Engineer: Which surface does this 64-residue minibinder cover? Its target is a zinc D-Ala-D-Ala carboxypeptidase from Eubacteriales.

Target: MQTGAKGASVQKLQQQLAAAGFDPGPADGDFGPRTRRAVEQLQQCCGLKPDGVAGPQTLAALALLLPHQPQPGRRLGPHFAETEFACRCCGLVRVNPRLVHLLEQLREQLGGKPVVINSAYRCAAHNRAVGGARQSQHLPGNAADIAVTGAAPGEVAAAAEKIGFAGVGRYAGFTHVDVRAGGKARWVCT

Starting binder: GPEGRMLATIAEFRKKRKGAESDEEQGRLLSDANKQSARIVKEDPSLAGPVRAFKTSMFRRISA

Analyst: It covers the target's helix and loop stretch from Arg122 to Gln137, along with strands bearing Tyr171, Phe174, His176, Trp187 and Cys189. All structures and binding changes here come from computational prediction, and none is measured.

Engineer: Call the best design so far the parent. Round one puts arginine in place of Leu30, which sits in the binder's second helix against target Cys189. Is the predicted effect on affinity positive, negative or null?

Analyst: Strongly negative. The binder no longer settles into a reliable pose. A long, charged side chain probably fits poorly where leucine makes a nonpolar contact, so Leu30 stays.

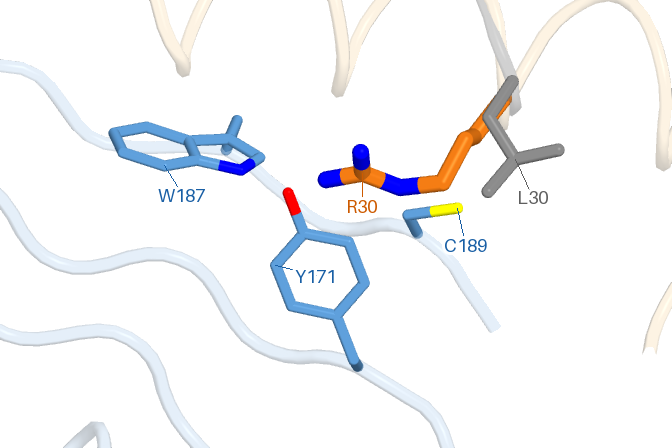
Arginine (orange) in place of binder Leu30 (gray), overlaid on the parent's pose, with target Tyr171, Trp187 and Cys189 in blue. Here and below, any dashes link polar atoms that lie close in one sampled model; the text follows the consensus of the predictions, so the two can differ.

Engineer: Next is aspartate in place of Glu21, a binder loop residue that packs and forms a salt bridge with target Arg134, and bonds backbone to backbone with target Gln135. True or false: it no longer binds as well as the parent.

Analyst: False; it is predicted to bind about as well. Aspartate loses the packing but keeps the salt bridge and backbone bond, and binder Gly19 gains a backbone hydrogen bond to Arg134. Either acid seems to serve. The parent stands.

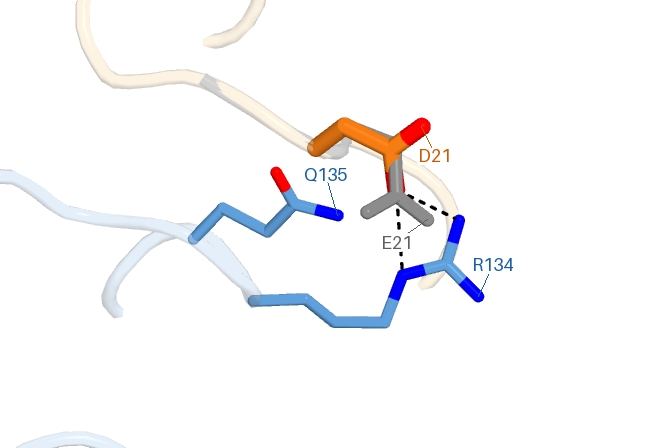
Aspartate in place of binder Glu21, with target Arg134 and Gln135.

Engineer: Binder Lys18, in the first helix, only grazes target Arg134. Is glutamate in place of Lys18 an upgrade?

Analyst: No, more of a sidegrade in the prediction, and it isn't kept. Glutamate also just brushes Arg134, presumably too lightly for the opposite charges to matter.

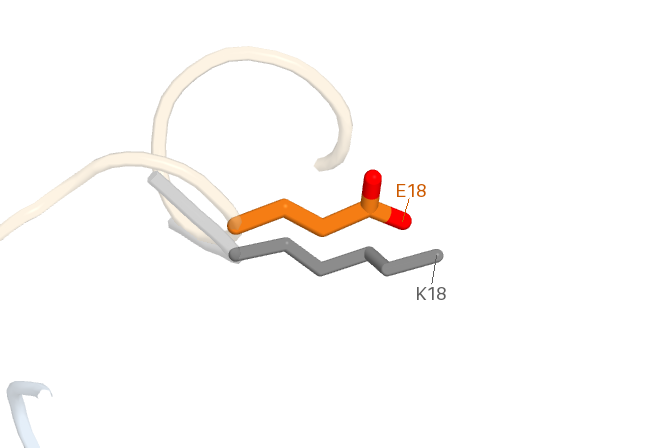
Glutamate in place of binder Lys18, with no target residue near enough to show.

Engineer: Binder Asp23, in the second helix, hydrogen-bonds to target Ser136 and the Gln137 backbone. It rests against the target's Ser136, His176 and Trp187, near the like charge of Asp178. Classify asparagine in place of Asp23: enhancing, neutral or detrimental?

Analyst: Detrimental to predicted affinity, so Asp23 stays. The binder takes a different pose, with asparagine touching Trp187 and bonding to the backbone of target Arg186. The two side chains are similar in shape, which suggests that the charge matters despite the nearby Asp178.

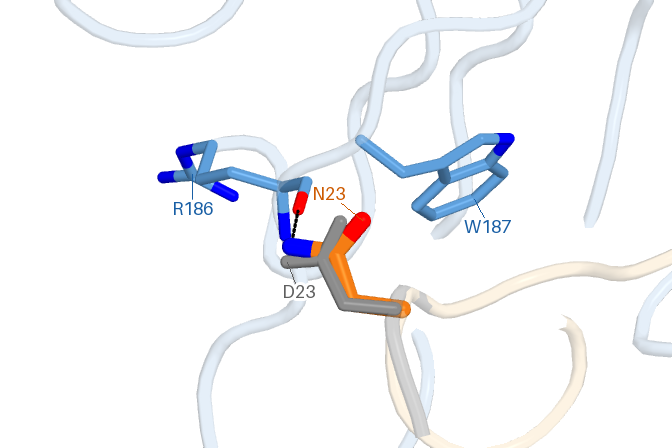
Asparagine in place of binder Asp23, with the parent overlaid on the new pose beside target Arg186 and Trp187.

Engineer: In the binder's third helix, Phe59 lies against target Tyr171, Ala172 and Cys189. Is methionine in place of Phe59 likely to hurt the interaction?

Analyst: No, it is expected to help, and this variant becomes the parent. Methionine packs against target Tyr171 and Phe174. Its flexible, nonpolar chain may fit those aromatic residues more easily than a rigid ring does.

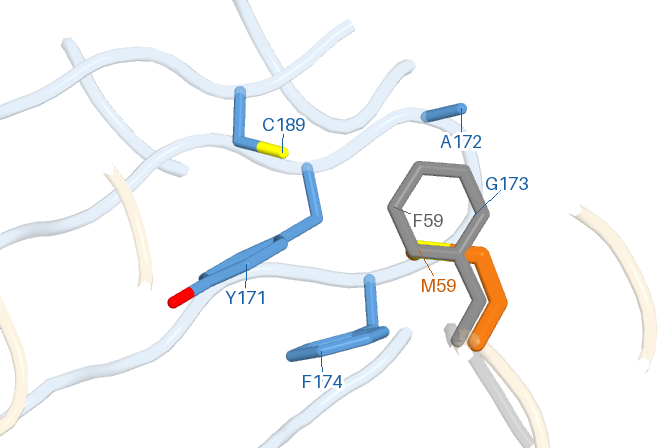
Methionine in place of binder Phe59, with target Tyr171, Ala172, Phe174 and Cys189.

Engineer: Now glycine in place of Asp23, the binder residue bonded to target Ser136 and Gln137. True or false: relative to the parent, this would favor binding.

Analyst: False; it is predicted to disfavor binding heavily, and is dropped. No dependable pose emerges. Glycine has no side chain for those hydrogen bonds or the packing, and it may also loosen the helix.

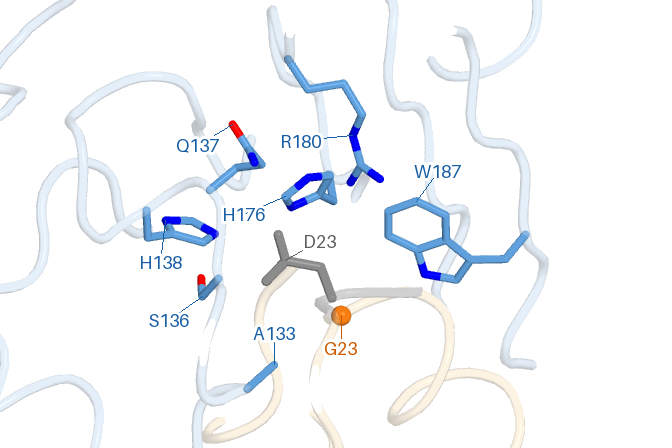
Glycine in place of binder Asp23, with target residues including Ser136, Gln137, His176 and Trp187.

Engineer: Binder Arg39, in the second helix, has no consistent contact with the target. Is the effect of alanine in place of Arg39 positive, negative or null?

Analyst: Essentially null, as computed. Alanine makes no steady contact either, which probably explains it. Binder Arg28 gains a hydrogen bond to the backbone of target Arg186, without evident benefit. The parent is unchanged.

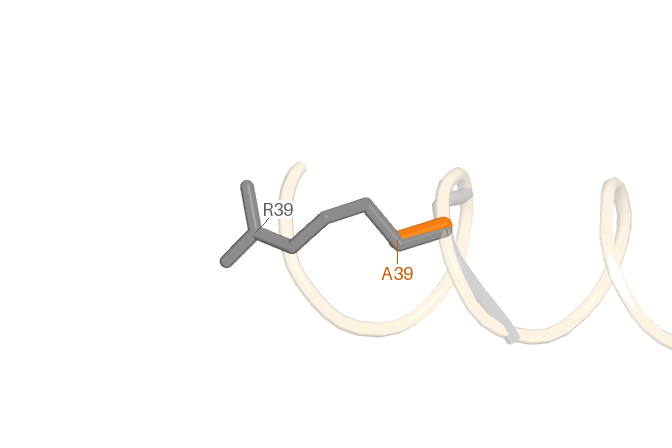
Alanine in place of binder Arg39, with no target residue close enough to draw.

Engineer: This round has glutamate in place of Arg61, which reaches from the binder's third helix to hydrogen-bond with the backbone of target Ala129. True or false: binding falls below the parent's.

Analyst: False; predicted binding is better now, and the edit carries forward. Glutamate rests on target Val130, while binder Gln26 loses its bond to the backbone of target Gly131. Those contacts don't readily explain the gain. Perhaps negative charge better suits a region that includes target Arg122.

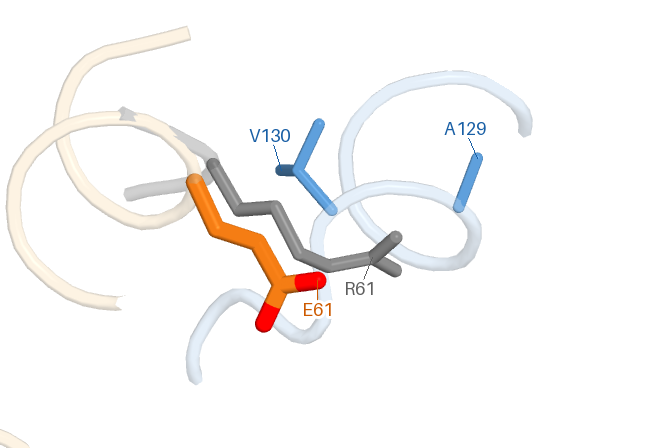
Glutamate in place of binder Arg61, with target Ala129 and Val130.

Engineer: Binder Asn34, in the second helix, makes only glancing contact with target Cys189 and Thr190. Is leucine in place of Asn34 an upgrade?

Analyst: Yes, a predicted upgrade, and it joins the parent. Leucine itself only skims Cys189, but binder Met59 now packs against that cysteine, and binder Lys55 hydrogen-bonds to the Thr190 backbone. The benefit may be indirect: leucine favors helices and could help seat the neighboring residues.

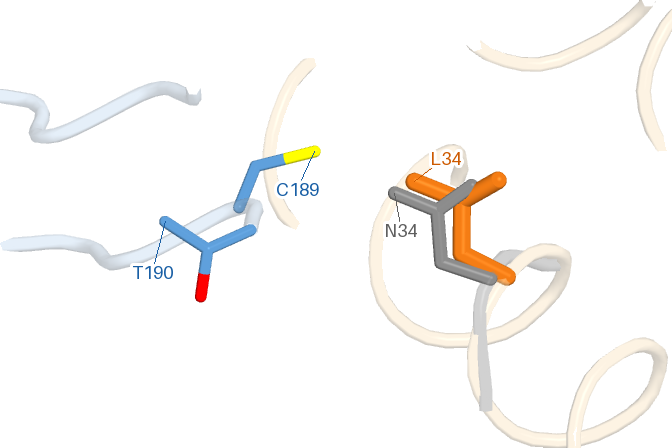
Leucine in place of binder Asn34, with target Cys189 and Thr190.

Engineer: In this parent, the backbone of binder Lys18 hydrogen-bonds to target Arg134. How would you classify tyrosine in place of Lys18?

Analyst: Neutral for modelled affinity, so lysine stays. Tyrosine lies on target Gly131, and binder Glu24 gains a salt bridge to target Arg180. Meanwhile, binder Arg17 and Ser31 lose their bonds to the backbones of target Gly131 and Val188, and binder Ile62 leaves target Tyr171. The gains and losses plausibly cancel.

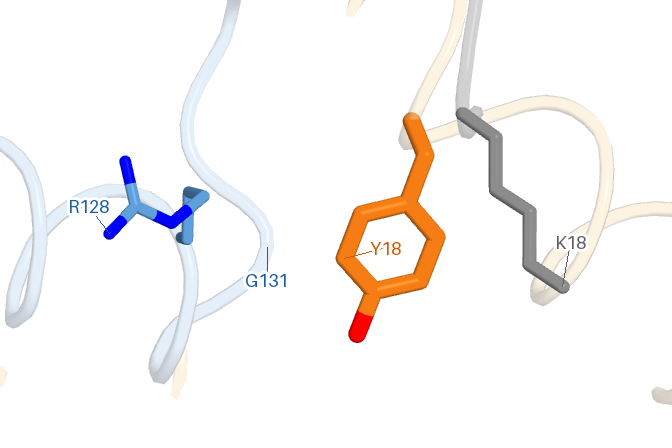
Tyrosine in place of binder Lys18, with target Arg128 and Gly131.

Engineer: Binder Asp23 still bonds to target Ser136 and Gln137 and packs against His176 and Trp187. Is valine in place of Asp23 likely to hurt?

Analyst: Yes, severely, according to the prediction, so it is dropped. The binder can't be placed with confidence. Valine's side chain offers neither charge nor hydrogen bonds, and its branching near the backbone may strain the helix.

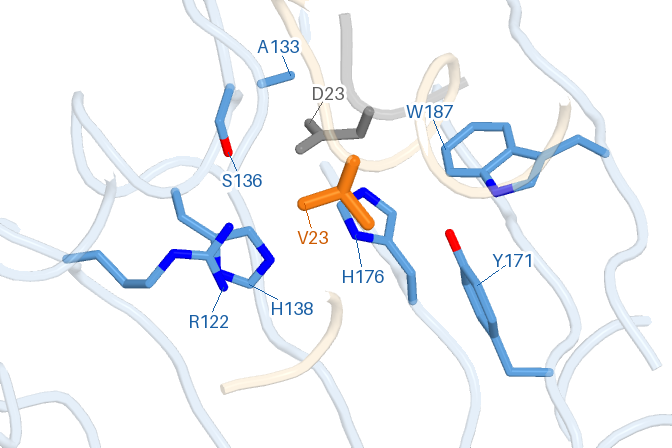
Valine in place of binder Asp23, overlaid on the parent's pose near target Ser136, His138, His176 and Trp187.

Engineer: Take leucine in place of Asp23, with the same contacts at stake. True or false: it would favor binding over the parent.

Analyst: False; computed binding is far worse, again without a trustworthy pose. Leucine suits helices well, so the likelier problem is a nonpolar group where the target favors a carboxylate. Asp23 remains.

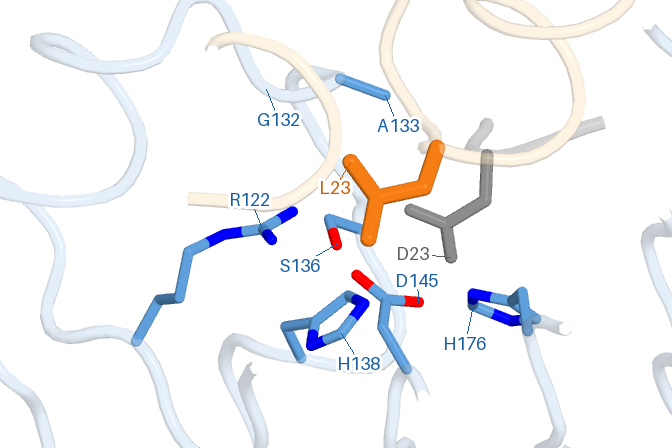
Leucine in place of binder Asp23, overlaid on the parent's pose near target Ser136, His138, Asp145 and His176.

Engineer: The binder's terminal Ala64 hydrogen-bonds through its backbone to target Ser119 and His126. Is glutamine in place of Ala64 positive, negative or null for affinity?

Analyst: About null in the prediction, and it isn't adopted. Both bonds persist, and binder Glu24 pairs with target Arg180. The side chain probably matters little because the backbone makes the contacts.

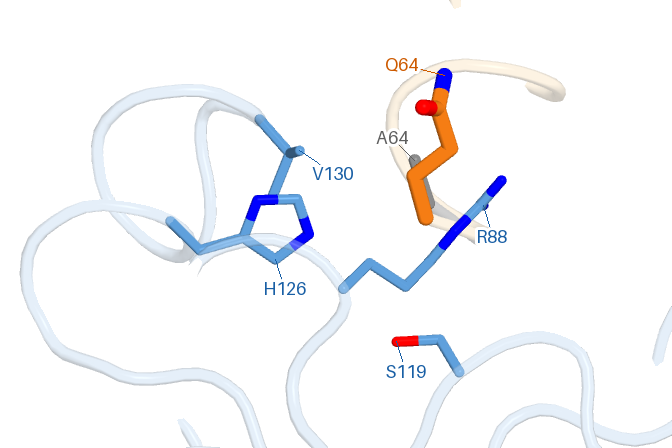
Glutamine in place of binder Ala64, with target Arg88, Ser119, His126 and Val130.

Engineer: Binder Ser31, in the second helix, bonds to the backbone of target Val188 and touches Cys189. True or false: with aspartate in place of Ser31, the binder no longer holds on as well.

Analyst: False; it is expected to hold about equally. Aspartate keeps the Cys189 contact but loses the hydrogen bond. A salt bridge from binder Glu24 to target Arg180 appears and may compensate. The parent keeps serine.

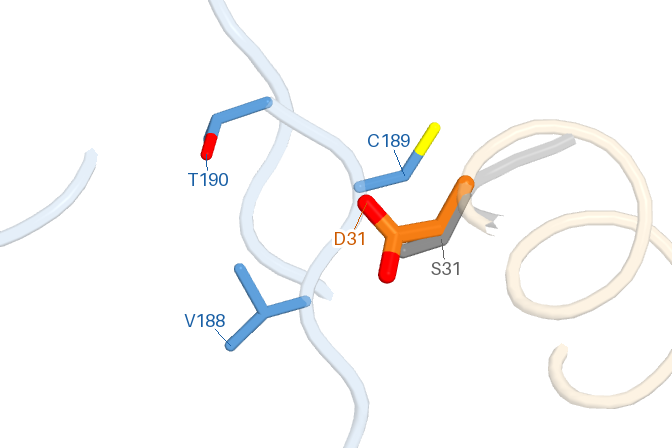
Aspartate in place of binder Ser31, with target Val188, Cys189 and Thr190.

Engineer: In the parent's second helix, Glu24 sits against target Ala185 and Trp187. Is glutamine in place of Glu24 an upgrade?

Analyst: No, a predicted sidegrade, so glutamate stays. Glutamine retains both contacts and adds a hydrogen bond to the backbone of target Arg186. Charge appears dispensable here, which fits the Arg180 salt bridge appearing in other rounds without a net gain.

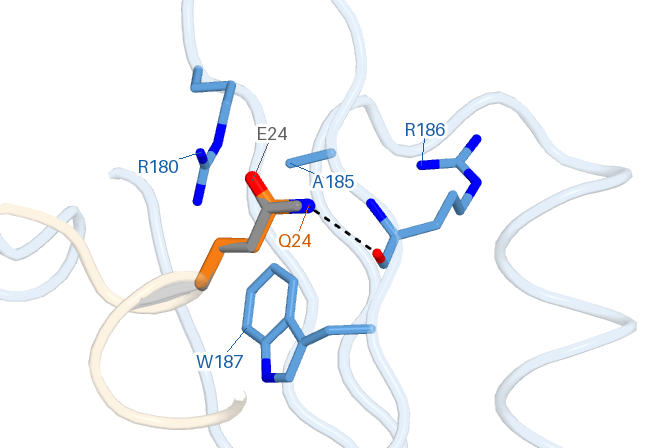
Glutamine in place of binder Glu24, with target Arg180, Ala185, Arg186 and Trp187.

Engineer: Binder Arg17, in the first helix, bonds to the backbones of target Val130 and Gly131 and packs against the latter. Is glutamine in place of Arg17 enhancing, neutral or detrimental?

Analyst: Neutral, as modelled, and the parent stands. Glutamine keeps the bond and packing at Gly131, which may be enough without the Val130 bond. Elsewhere, binder Glu24 pairs with target Arg180, and binder Ser31 loses its bond to target Val188.

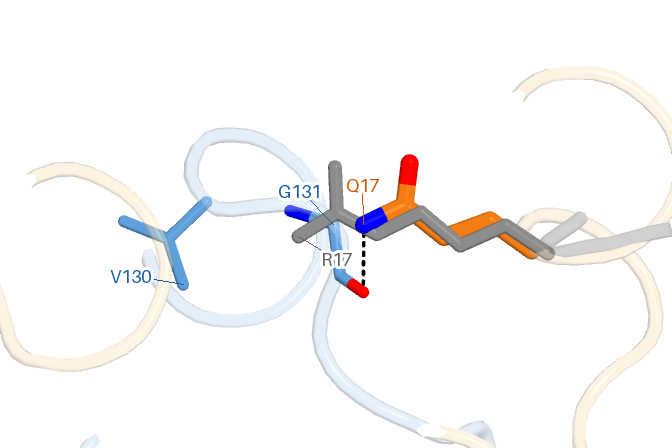
Glutamine in place of binder Arg17, with target Val130 and Gly131.

Engineer: Given those same arginine contacts with target Val130 and Gly131, is tryptophan in place of Arg17 likely to hurt?

Analyst: Yes, it is predicted to weaken binding, so arginine stays. Tryptophan bonds to the Gly131 backbone but no longer packs there, and binder Met59 loses contact with target Ala172. Binder Glu24 does pair with target Arg180, and binder Gln26 gains contacts with target Gly132 and Ala133. The bulky ring may simply fit this spot less well than a slender, flexible chain.

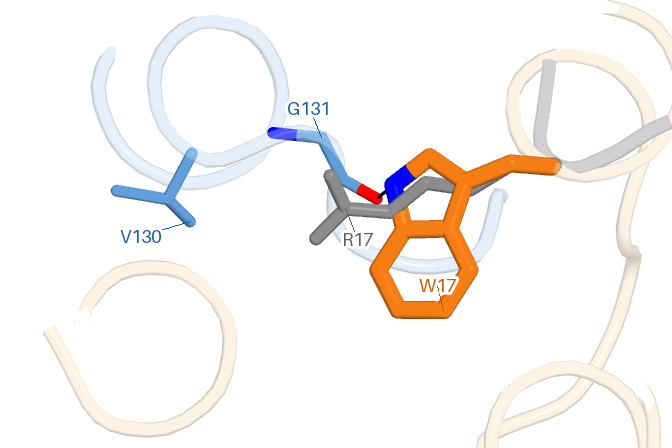
Tryptophan in place of binder Arg17, with target Val130 and Gly131.

Engineer: Which design ranks best overall?

Analyst: The one with methionine in place of Phe59, glutamate in place of Arg61 and leucine in place of Asn34. Its predicted binding is far better than the starting design's, and its interface is modelled with confidence.

Its sequence: GPEGRMLATIAEFRKKRKGAESDEEQGRLLSDALKQSARIVKEDPSLAGPVRAFKTSMMREISA

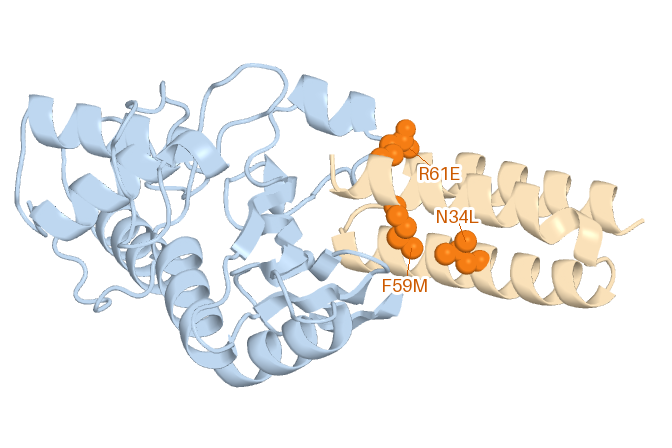
The whole final complex, with the target pale blue, the binder pale orange, and binder Leu34, Met59 and Glu61 as orange spheres.

Engineer: So what does this target want from a binder?

Analyst: The predictions favor aspartate at binder position 23, hydrogen-bonded to target Ser136 and Gln137 beside His176 and Trp187. They also favor nonpolar side chains around target Cys189, Tyr171 and Phe174: leucine at binder position 30, flexible methionine at 59, and leucine at 34, whose role may be indirect. Near target Val130 and Gly131, they prefer glutamate to arginine at binder position 61, and a flexible hydrogen-bond donor, arginine or glutamine, at 17. Either acid works at 21, opposite target Arg134, while binder positions 18, 24, 31, 39 and 64 tolerate the edits tried.

They argue against arginine at 30, tryptophan at 17, and giving up the carboxylate at 23, even for the closely similar asparagine.